# A Nanobody Meets the DjlA N-Terminal Domain: A Walk Through the Mutations

Our target is the N-terminal domain of the co-chaperone DjlA, or possibly a part of that domain. Our binder is a nanobody, a single antibody domain of 117 residues.

Target sequence: MLNSEKIGNEFYQNLGKLFYAVAMADNNVRPIEIKRLRKYVRQHWLDIDEVEDEFHTDAAYQIEIVFDWLNGEEKYSEEYFKEFKEFYKEHPEKFTEPIKKLVVETAESIAKSFAGKNRSEMLAIFKLKQLFNH

Starting nanobody: QVQLQESGGGLVQPGGSLRLSCAASGSIFSKFDVGWYRQAPGKQRELVAAINSSGDPAYADSVKGRFTISRDNAKNTVYLQMNSLKPEDTAVYYCTANPRGSHDPYWGQGTQVTVSS

Backbone model:
Amino acid sequence: MLNSEKIGNEFYQNLGKLFYAVAMADNNVRPIEIKRLRKYVRQHWLDIDEVEDEFHTDAAYQIEIVFDWLNGEEKYSEEYFKEFKEFYKEHPEKFTEPIKKLVVETAESIAKSFAGKNRSEMLAIFKLKQLFNH
Amino acid sequence: QVQLQESGGGLVQPGGSLRLSCAASGSIFSKFDVGWYRQAPGKQRELVAAINSSGDPAYADSVKGRFTISRDNAKNTVYLQMNSLKPEDTAVYYCTANPRGSHDPYWGQGTQVTVSS
């Protein structure tokens, strides 16, 4: 088993993969989606360690670091949703109800383009919610 | 609270058609993304079709061209028109509604669709 600090880094890295998969669902990551992700990291994810006492504030920047790396490499989105799913299945205890809510809110913020989700982003959100309610 | 009620399931021959309805009671249904899932015996639930609050549909590859999802917000109802049905479409079909900001969607109780000679 990984120690709690190492699990914390992997947790945020896998969130970066998830959010990239959502943004890349229609094969196009838009600047507004990047801006929304950065806003949520800085306004919500960085604060969570002070409230939840489970994650380091500095480690939450791994969300952006992994997202930006994947976007620069133009990776396929389905692979990274699958990797997030595998991480969730191995570490479900890290996904408390408040964490699941924040994950979904972040994903929905990224997917909110032009007054609504597009088809591919809608499917990604449905898959995420199904995963959390299995 | 929102309650969802599916209807329109039944027994049909291969090549036939069925129209499923998902009627909602309670809150403002028009703000929800709505999905149809199905679960065959011994299989996990799979998303078949979804429709967002603006009426834009999405489909699983296995049903594209055969199924059509639509919504009537005035009636708080979502429909799934299923054409050219095949035995592998046999399943319990569930309607689900996803309020924004919630990871905990509403589910109906399901309606059986059986495609058999």

Residues are numbered sequentially along each chain as shown, not by an antibody scheme. Everything you hear today, structures and binding outcomes alike, is computed by a structure prediction model, and nothing has been measured.

Let's look at the site. Most of it is helical: Lys100, Lys101, Val104, Glu105 and Glu108 on one stretch, and Met122 through Asn133 on another, with Arg119 in a loop. So the nanobody faces a greasy patch, Met122, Leu123 and Phe126, surrounded by many lysines and a few acids.

In the starting model, the nanobody covers that patch with Asp33 from its first binding loop (CDR1), Ala50, Asn52 and Ala58 from its second (CDR2), and the framework residues Tyr37 and Leu47. The third loop, CDR3, runs from Asn98 to His103 along Lys100, Val104, Glu108, Phe126, Lys129 and Asn133. We change the nanobody only, and each trial starts from the best design so far.

## Trial 1: Asn98Leu, Arg100Met and His103Phe

Three CDR3 mutations arrive together, each replacing a polar or charged side chain with a more hydrophobic one. The predicted interface for Asn98Leu, Arg100Met and His103Phe is likely worse than that of the best design so far, so the start stays in place.

Before the change, Asn98 rests against the target's Phe126 and Lys129. The Arg100 side chain hydrogen-bonds to the backbone of Glu108, and His103 hydrogen-bonds to Glu97 while lying against Lys100 and Val104. Afterwards the model doesn't settle on a reliable placement, so there are no new contacts to read. Methionine cannot replace arginine's hydrogen bond, which may be part of the cost, but the trial cannot separate the three.

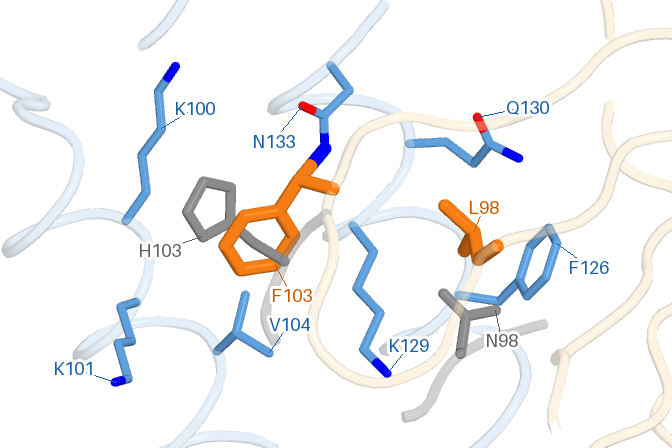
Close-up of His103Phe and Asn98Leu near the target's Lys100, Val104, Phe126 and Lys129, with the old side chains gray, the new ones orange and the target's residues blue. Dashes in these pictures mark polar contacts in a single prediction; the description keeps to bonds found in a majority of the models.

## Trial 2: Phe32Asp

Now CDR1, where a large aromatic becomes a small acid. What Phe32Asp does, basically, is leave predicted binding as it was, and the best design so far is still the start.

Neither Phe32 nor Asp32 makes a lasting contact with the target. The neighboring Asp33 does pick up a contact with the target's Met122, without a visible benefit. The simplest inference is that position 32 lies outside the working interface, so even a drastic change of chemistry matters little.

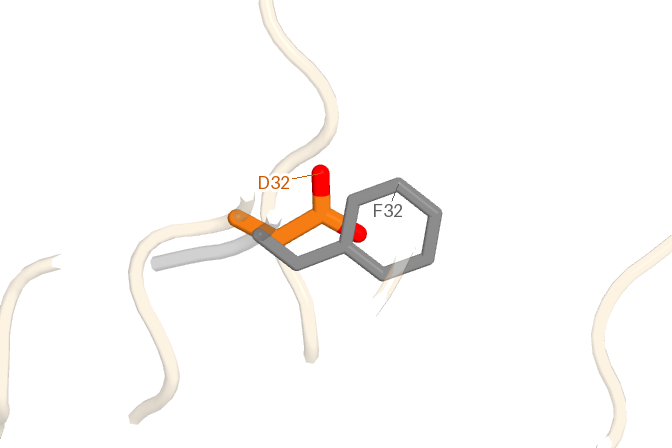
Close-up of Phe32Asp, with no target residue close enough to be drawn.

## Trial 3: Asp56His

Next, CDR2, where an acid gives way to histidine. Relative to the best design so far, predicted binding with Asp56His persists unchanged, and the mutation is not carried forward.

Asp56 only grazes the target's Met122. His56 turns up against Ala115 instead, a small residue at the margin of the site. That is a real change of partner, but probably a weak one for another: alanine offers little surface to hold on to.

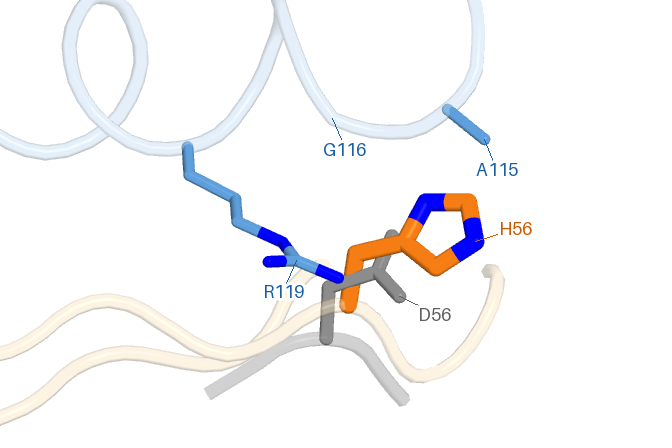
Close-up of Asp56His beside the target's Ala115, Gly116 and Arg119.

## Trial 4: Asn98Tyr

Back to the start of CDR3, with one mutation on its own: a small polar side chain becomes a large aromatic one. The Asn98Tyr variant, modelled in complex with the target, is seemingly no different as a binder, and the start remains the best design so far.

Tyr98 keeps both of asparagine's partners, the target's Phe126 and Lys129. Around it, things shift. His103 gains contact with Lys129, but two backbone hydrogen bonds disappear, from Pro99 to Lys129 and from His103 to Asn133. Asp33 also ends up near Glu108, acid facing acid. The gains and losses plausibly cancel.

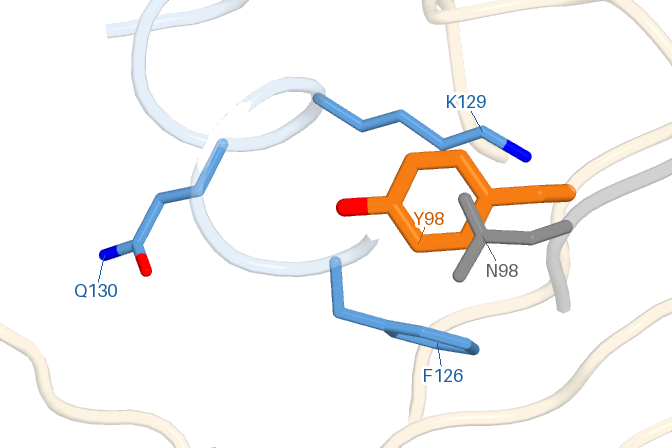
Close-up of Asn98Tyr beside the target's Phe126, Lys129 and Gln130.

## Trial 5: Pro105Met

Here we move to the far end of CDR3 and swap a rigid proline for a long, flexible methionine. The predicted interface for Pro105Met is likely better than that of the best design so far, so methionine is carried forward.

Pro105 has only a glancing contact with the target's Asn133. Met105 lies against Lys129 and Gln130. Elsewhere, the backbone of Gly101 gains a hydrogen bond to Lys101, and His103 now also rests on Glu97. A likely reason for the gain is reach: methionine can cover the hydrocarbon portions of long polar side chains that proline leaves exposed.

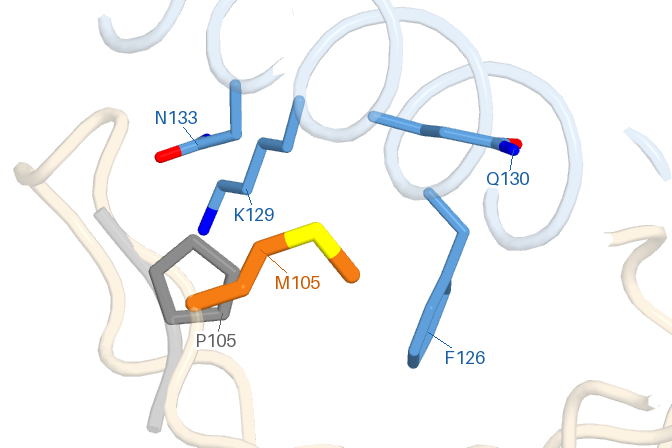
Close-up of Pro105Met beside the target's Phe126, Lys129, Gln130 and Asn133.

## Trial 6: Gly35Glu, Ile51Ala and Ala58Arg

Three mutations again, now behind CDR1 and in CDR2. What Gly35Glu, Ile51Ala and Ala58Arg do together, basically, is reduce predicted binding, and by a large margin. The best design so far keeps its original residues here.

Beforehand, Gly35 lightly meets the target's Phe126, Ile51 lightly meets Met122, and Ala58 sits against Leu123. Afterwards there is no trustworthy placement to interpret. Two of the newcomers are large and charged where small residues sat beside a greasy patch, which probably hurts. Which mutation does the most damage remains open.

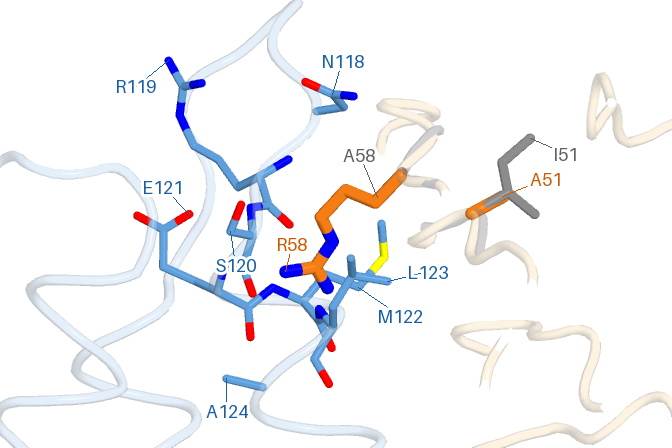
Close-up of Ala58Arg and Ile51Ala, with the variant laid onto the earlier design's pose, near the target's Arg119, Met122 and Leu123.

## Trial 7: His103Met

We return to position 103 in CDR3, this time alone. Relative to the best design so far, predicted binding with His103Met persists unchanged, so histidine stays.

His103 hydrogen-bonds to the target's Glu97 and touches Lys100, Val104 and Phe132. Met103 loses Glu97 but keeps the other three and adds Lys101, while its backbone still bonds to Asn133. Nearby, Asp104 gains a backbone hydrogen bond to Lys129, Gly101 loses its own to Lys101, and Asp33 reaches Met122. The inference is that the bond to Glu97 is dispensable when hydrophobic contact takes its place.

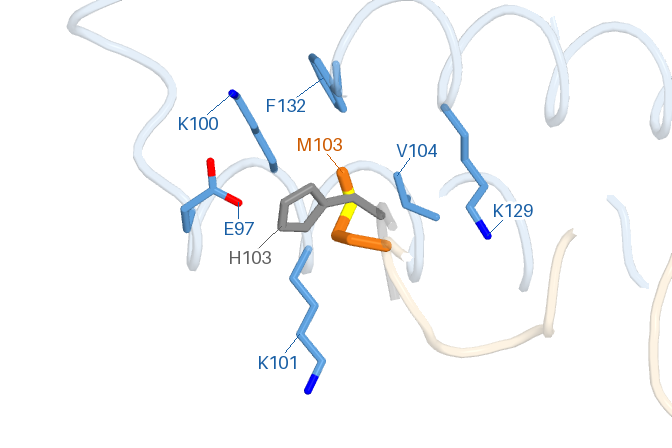
Close-up of His103Met beside the target's Glu97, Lys100, Lys101, Val104 and Phe132.

## Trial 8: Ala58Gly

In CDR2, alanine loses its only side-chain carbon. The Ala58Gly variant, modelled in complex with the target, is seemingly no different as a binder, and alanine remains in the best design so far.

Ala58 rests against the target's Leu123. Gly58 makes only faint contact with Leu123, Arg119 and Met122. One methyl group is a small thing to lose, which probably explains why the prediction hardly notices.

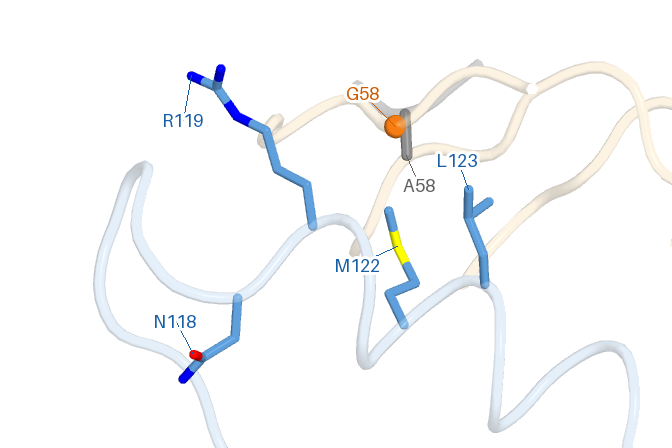
Close-up of Ala58Gly beside the target's Asn118, Arg119, Met122 and Leu123.

## Trial 9: Pro57Thr

One step back along CDR2, proline becomes threonine. The predicted interface for Pro57Thr is likely equal to that of the best design so far, and proline stays.

Pro57 brushes past the target's Asn118, Arg119 and Met122. With threonine, the backbone at this position makes a hydrogen bond to Arg119. You might expect that to help, and the contacts don't say why it doesn't.

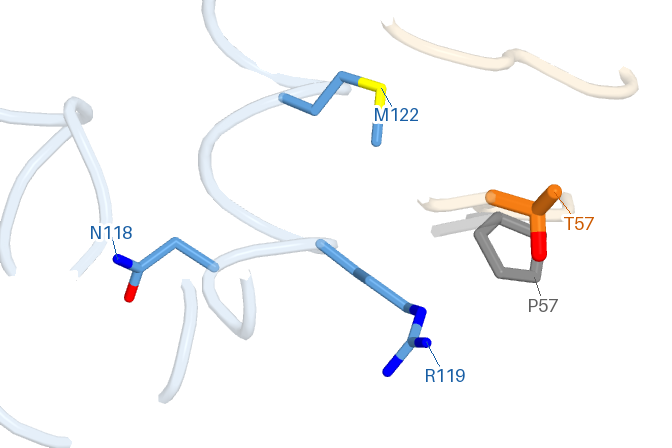
Close-up of Pro57Thr beside the target's Asn118, Arg119 and Met122.

## Trial 10: His103Val

Position 103 once more, now with a compact, branched hydrophobic side chain. What His103Val does, basically, is boost predicted binding, and valine joins Met105 in the best design so far.

The contacts make this a puzzle. Val103 gives up histidine's hydrogen bond to the target's Glu97 and its contacts with Val104 and Phe132, keeping Lys100 and the backbone bond to Asn133. Asp104 gains a backbone hydrogen bond to Lys129 and Gly101 loses one to Lys101, but the same exchange accompanied methionine, which brought no gain. So the contact list doesn't explain the improvement.

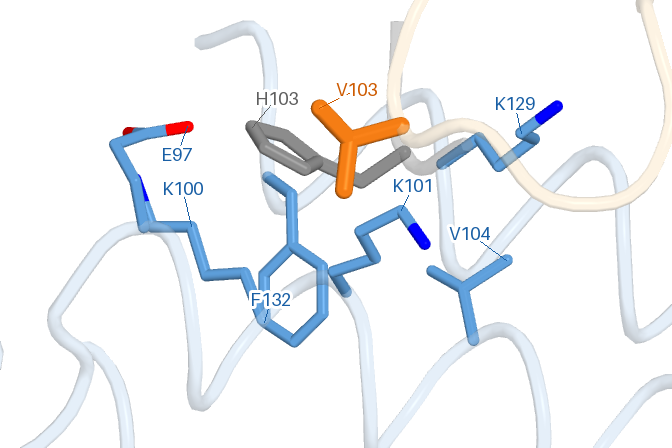
Close-up of His103Val beside the target's Glu97, Lys100, Lys101, Val104 and Phe132.

## Trial 11: Gly35Phe, Asp56Gln and Pro57Asn

Another group of three, spanning the end of CDR1 and CDR2. Relative to the best design so far, predicted binding with Gly35Phe, Asp56Gln and Pro57Asn deteriorates sharply, and none of the three is kept.

All three original residues touch the target only lightly: Gly35 at Phe126, Asp56 around Ala115 to Lys117 and Met122, and Pro57 at Arg119 and Met122. The new arrangement can't be placed with confidence. Since positions 56 and 57 each accepted another substitution alone, suspicion falls on the bulky phenylalanine replacing glycine, though nothing here isolates it.

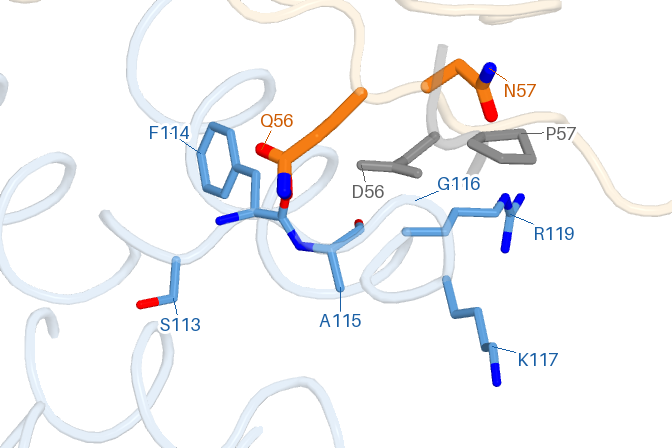
Close-up of Asp56Gln and Pro57Asn near the target's Ala115, Gly116, Lys117 and Arg119.

## Trial 12: Val34Tyr

Within CDR1, valine becomes the larger, aromatic tyrosine. The Val34Tyr variant, modelled in complex with the target, is seemingly no different as a binder, and valine stays.

Both residues make only slight contact with the target's Phe126. Val103, over in CDR3, gains contact with Lys101. Tyrosine's extra surface apparently finds little to grip, which would fit the flat outcome.

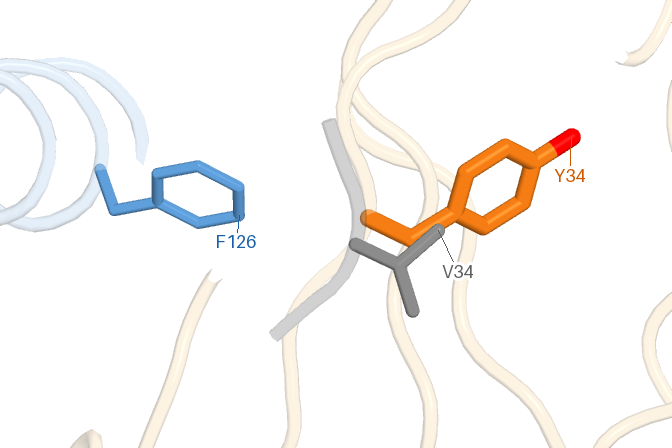
Close-up of Val34Tyr beside the target's Phe126.

## Trial 13: Asn98Trp

We revisit position 98 in CDR3 with the largest side chain of all. The predicted interface for Asn98Trp is likely far worse than that of the best design so far, so asparagine stays.

Asn98 sits against the target's Phe126 and Lys129. With Trp98, the model gives no dependable placement. Tyrosine was tolerated here in an earlier background, so an aromatic ring alone is unlikely to be the problem. Tryptophan's greater bulk is a more plausible one.

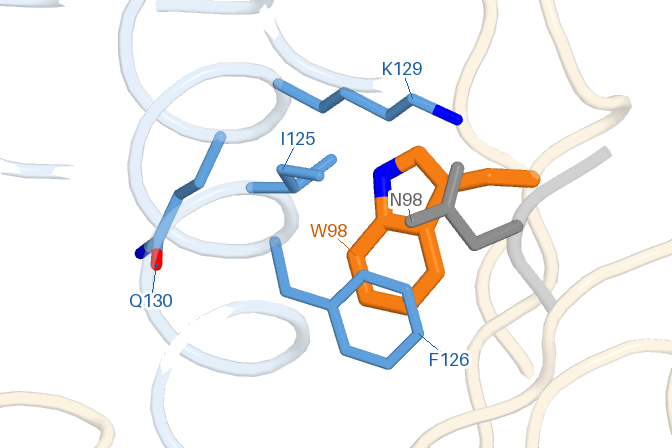
Close-up of Asn98Trp beside the target's Ile125, Phe126, Lys129 and Gln130.

## Trial 14: Pro99Gly, Ser102Lys and Asp104Thr

Three CDR3 mutations at once: a more flexible residue at 99, a positive charge at 102, and the loss of a negative one at 104. What Pro99Gly, Ser102Lys and Asp104Thr do together, basically, is boost predicted binding. All three are carried forward.

Positions 99 and 102 keep their backbone hydrogen bonds to the target's Lys129. Position 104 loses its own, and Thr104 only skims Asn133. The gains appear next door: Val103 now reaches Lys101 and Phe132, and Met105 reaches Phe126, although Asn98 lets go of Phe126. Better hydrophobic contact from these neighbors may be the reason, but the credit can't be divided among the three.

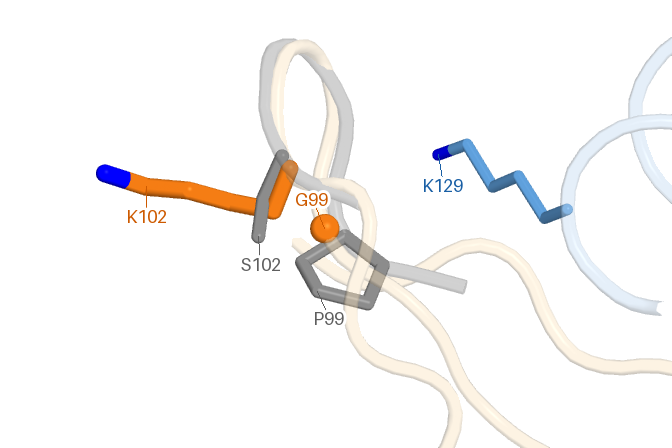
Close-up of Pro99Gly and Ser102Lys beside the target's Lys129.

## Trial 15: Ala50Ser

At the start of CDR2, alanine gains a hydroxyl group. Relative to the best design so far, predicted binding with Ala50Ser deteriorates, and alanine is retained.

Ala50 touches both the target's Met122 and Phe126. Ser50 holds on to Phe126 but loses Met122. The sizes are similar, so polarity is the likely culprit: a hydroxyl group gains little from greasy neighbors.

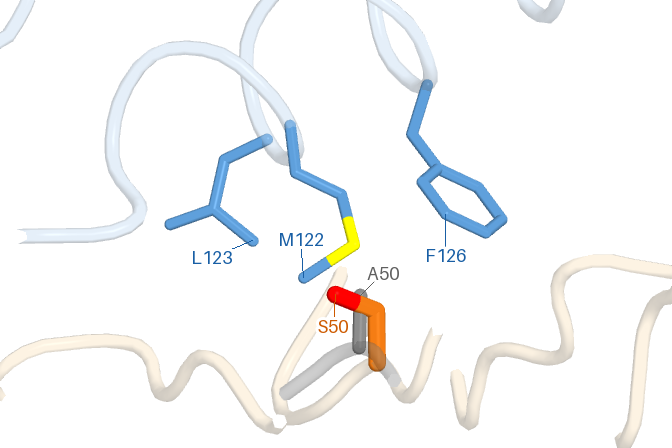
Close-up of Ala50Ser beside the target's Met122, Leu123 and Phe126.

## Trial 16: Asp33Arg

In CDR1, a short acid becomes a long base. The Asp33Arg variant, modelled in complex with the target, is seemingly a far weaker binder, and aspartate stays.

Asp33 lies against the target's Phe126. In the new model the nanobody sits somewhere else altogether, with the Arg33 side chain hydrogen-bonding to the backbone of Trp69 and resting against Trp69 and Glu73. A positive charge probably suits the original lysine-rich site poorly.

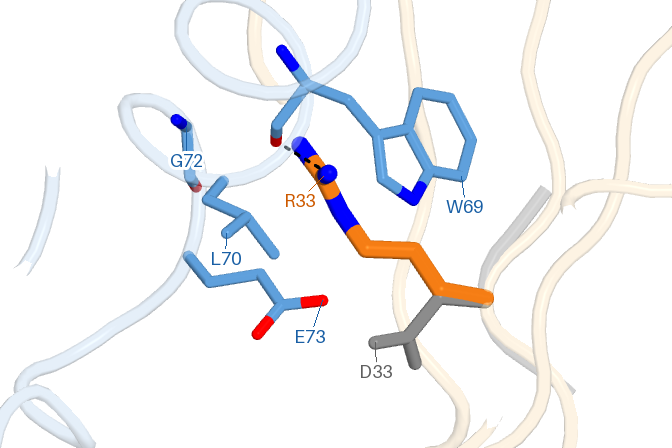
Close-up of Asp33Arg, with the old binder laid onto the new pose, beside the target's Trp69, Leu70, Gly72 and Glu73.

## Trial 17: Gly101Ser

In the middle of CDR3, glycine takes on a small polar side chain. The predicted interface for Gly101Ser is likely equal to that of the best design so far, and glycine stays.

The contact here is a backbone hydrogen bond to the target's Glu108, and it survives the mutation. Since the backbone does the work, a small side chain plausibly makes little difference.

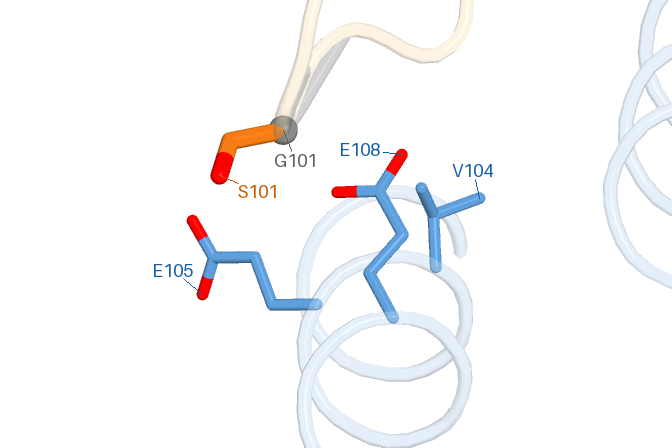
Close-up of Gly101Ser beside the target's Val104, Glu105 and Glu108.

## Trial 18: Ala58Ile

Finally, position 58 in CDR2 receives a much larger hydrophobic side chain. What Ala58Ile does, basically, is reduce predicted binding, so alanine is kept.

Ile58 retains alanine's contacts with the target's Arg119 and Leu123 and adds Met122. But Ala50 loses Met122, and Thr96 loses Phe126. The likely lesson is crowding: the larger side chain gains a contact locally while its neighbors lose theirs.

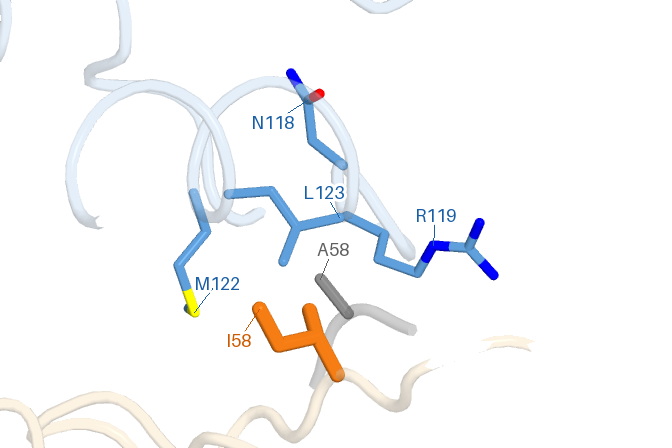
Close-up of Ala58Ile beside the target's Asn118, Arg119, Met122 and Leu123.

## The design we end with

The overall best is the design from trial 14, carrying Pro99Gly, Ser102Lys, His103Val, Asp104Thr and Pro105Met. It is predicted to bind far better than the start, and its modelled interface is confident.

Final nanobody: QVQLQESGGGLVQPGGSLRLSCAASGSIFSKFDVGWYRQAPGKQRELVAAINSSGDPAYADSVKGRFTISRDNAKNTVYLQMNSLKPEDTAVYYCTANGRGKVTMYWGQGTQVTVSS

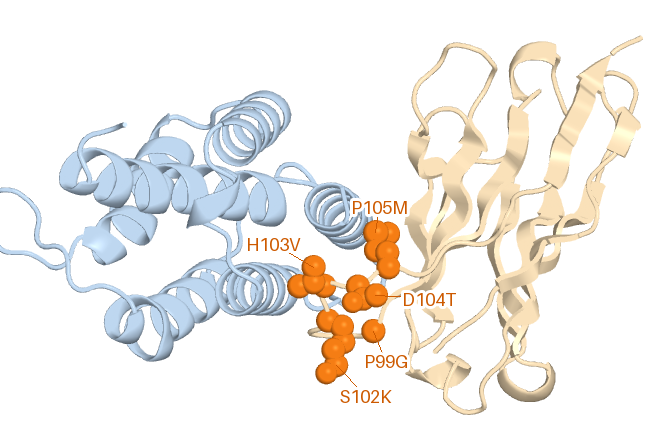
The whole final complex, with the target pale blue, the binder pale orange, and the side chains that differ from the start shown as orange spheres.

## What this target wants from a binder

The predictions favor a close, mostly hydrophobic fit over the target's Met122, Leu123 and Phe126. Nanobody position 50 wants a small apolar residue: alanine does better than serine. Position 58 wants to stay small, with alanine and glycine about equal and isoleucine worse. Arginine at 58 was tried only within a losing group. Leu47 and Tyr37 also serve this area in the final model, Tyr37 through hydrogen bonds to Gln130 and the Phe126 backbone, but neither was varied.

In CDR3, position 105 favors methionine over proline, and position 103 favors valine over histidine or methionine. Position 98 accepts asparagine or tyrosine, while tryptophan is best avoided. At 101 the backbone bond to Glu108 matters more than the choice between glycine and serine. Glycine 99, lysine 102 and threonine 104 are favored as a set, with their separate worth unknown.

In CDR1, keep aspartate at 33 and avoid arginine. Glycine at 35 looks worth keeping, since both groups that replaced it fared far worse, though neither isolates it. Positions 32, 34, 56 and 57 tolerated their single mutations without gain, so they look like poor places to seek affinity. The broader advice is to fill gaps at the edge with flexible hydrophobic reach, keep the center small, and watch what each new side chain does to its neighbors.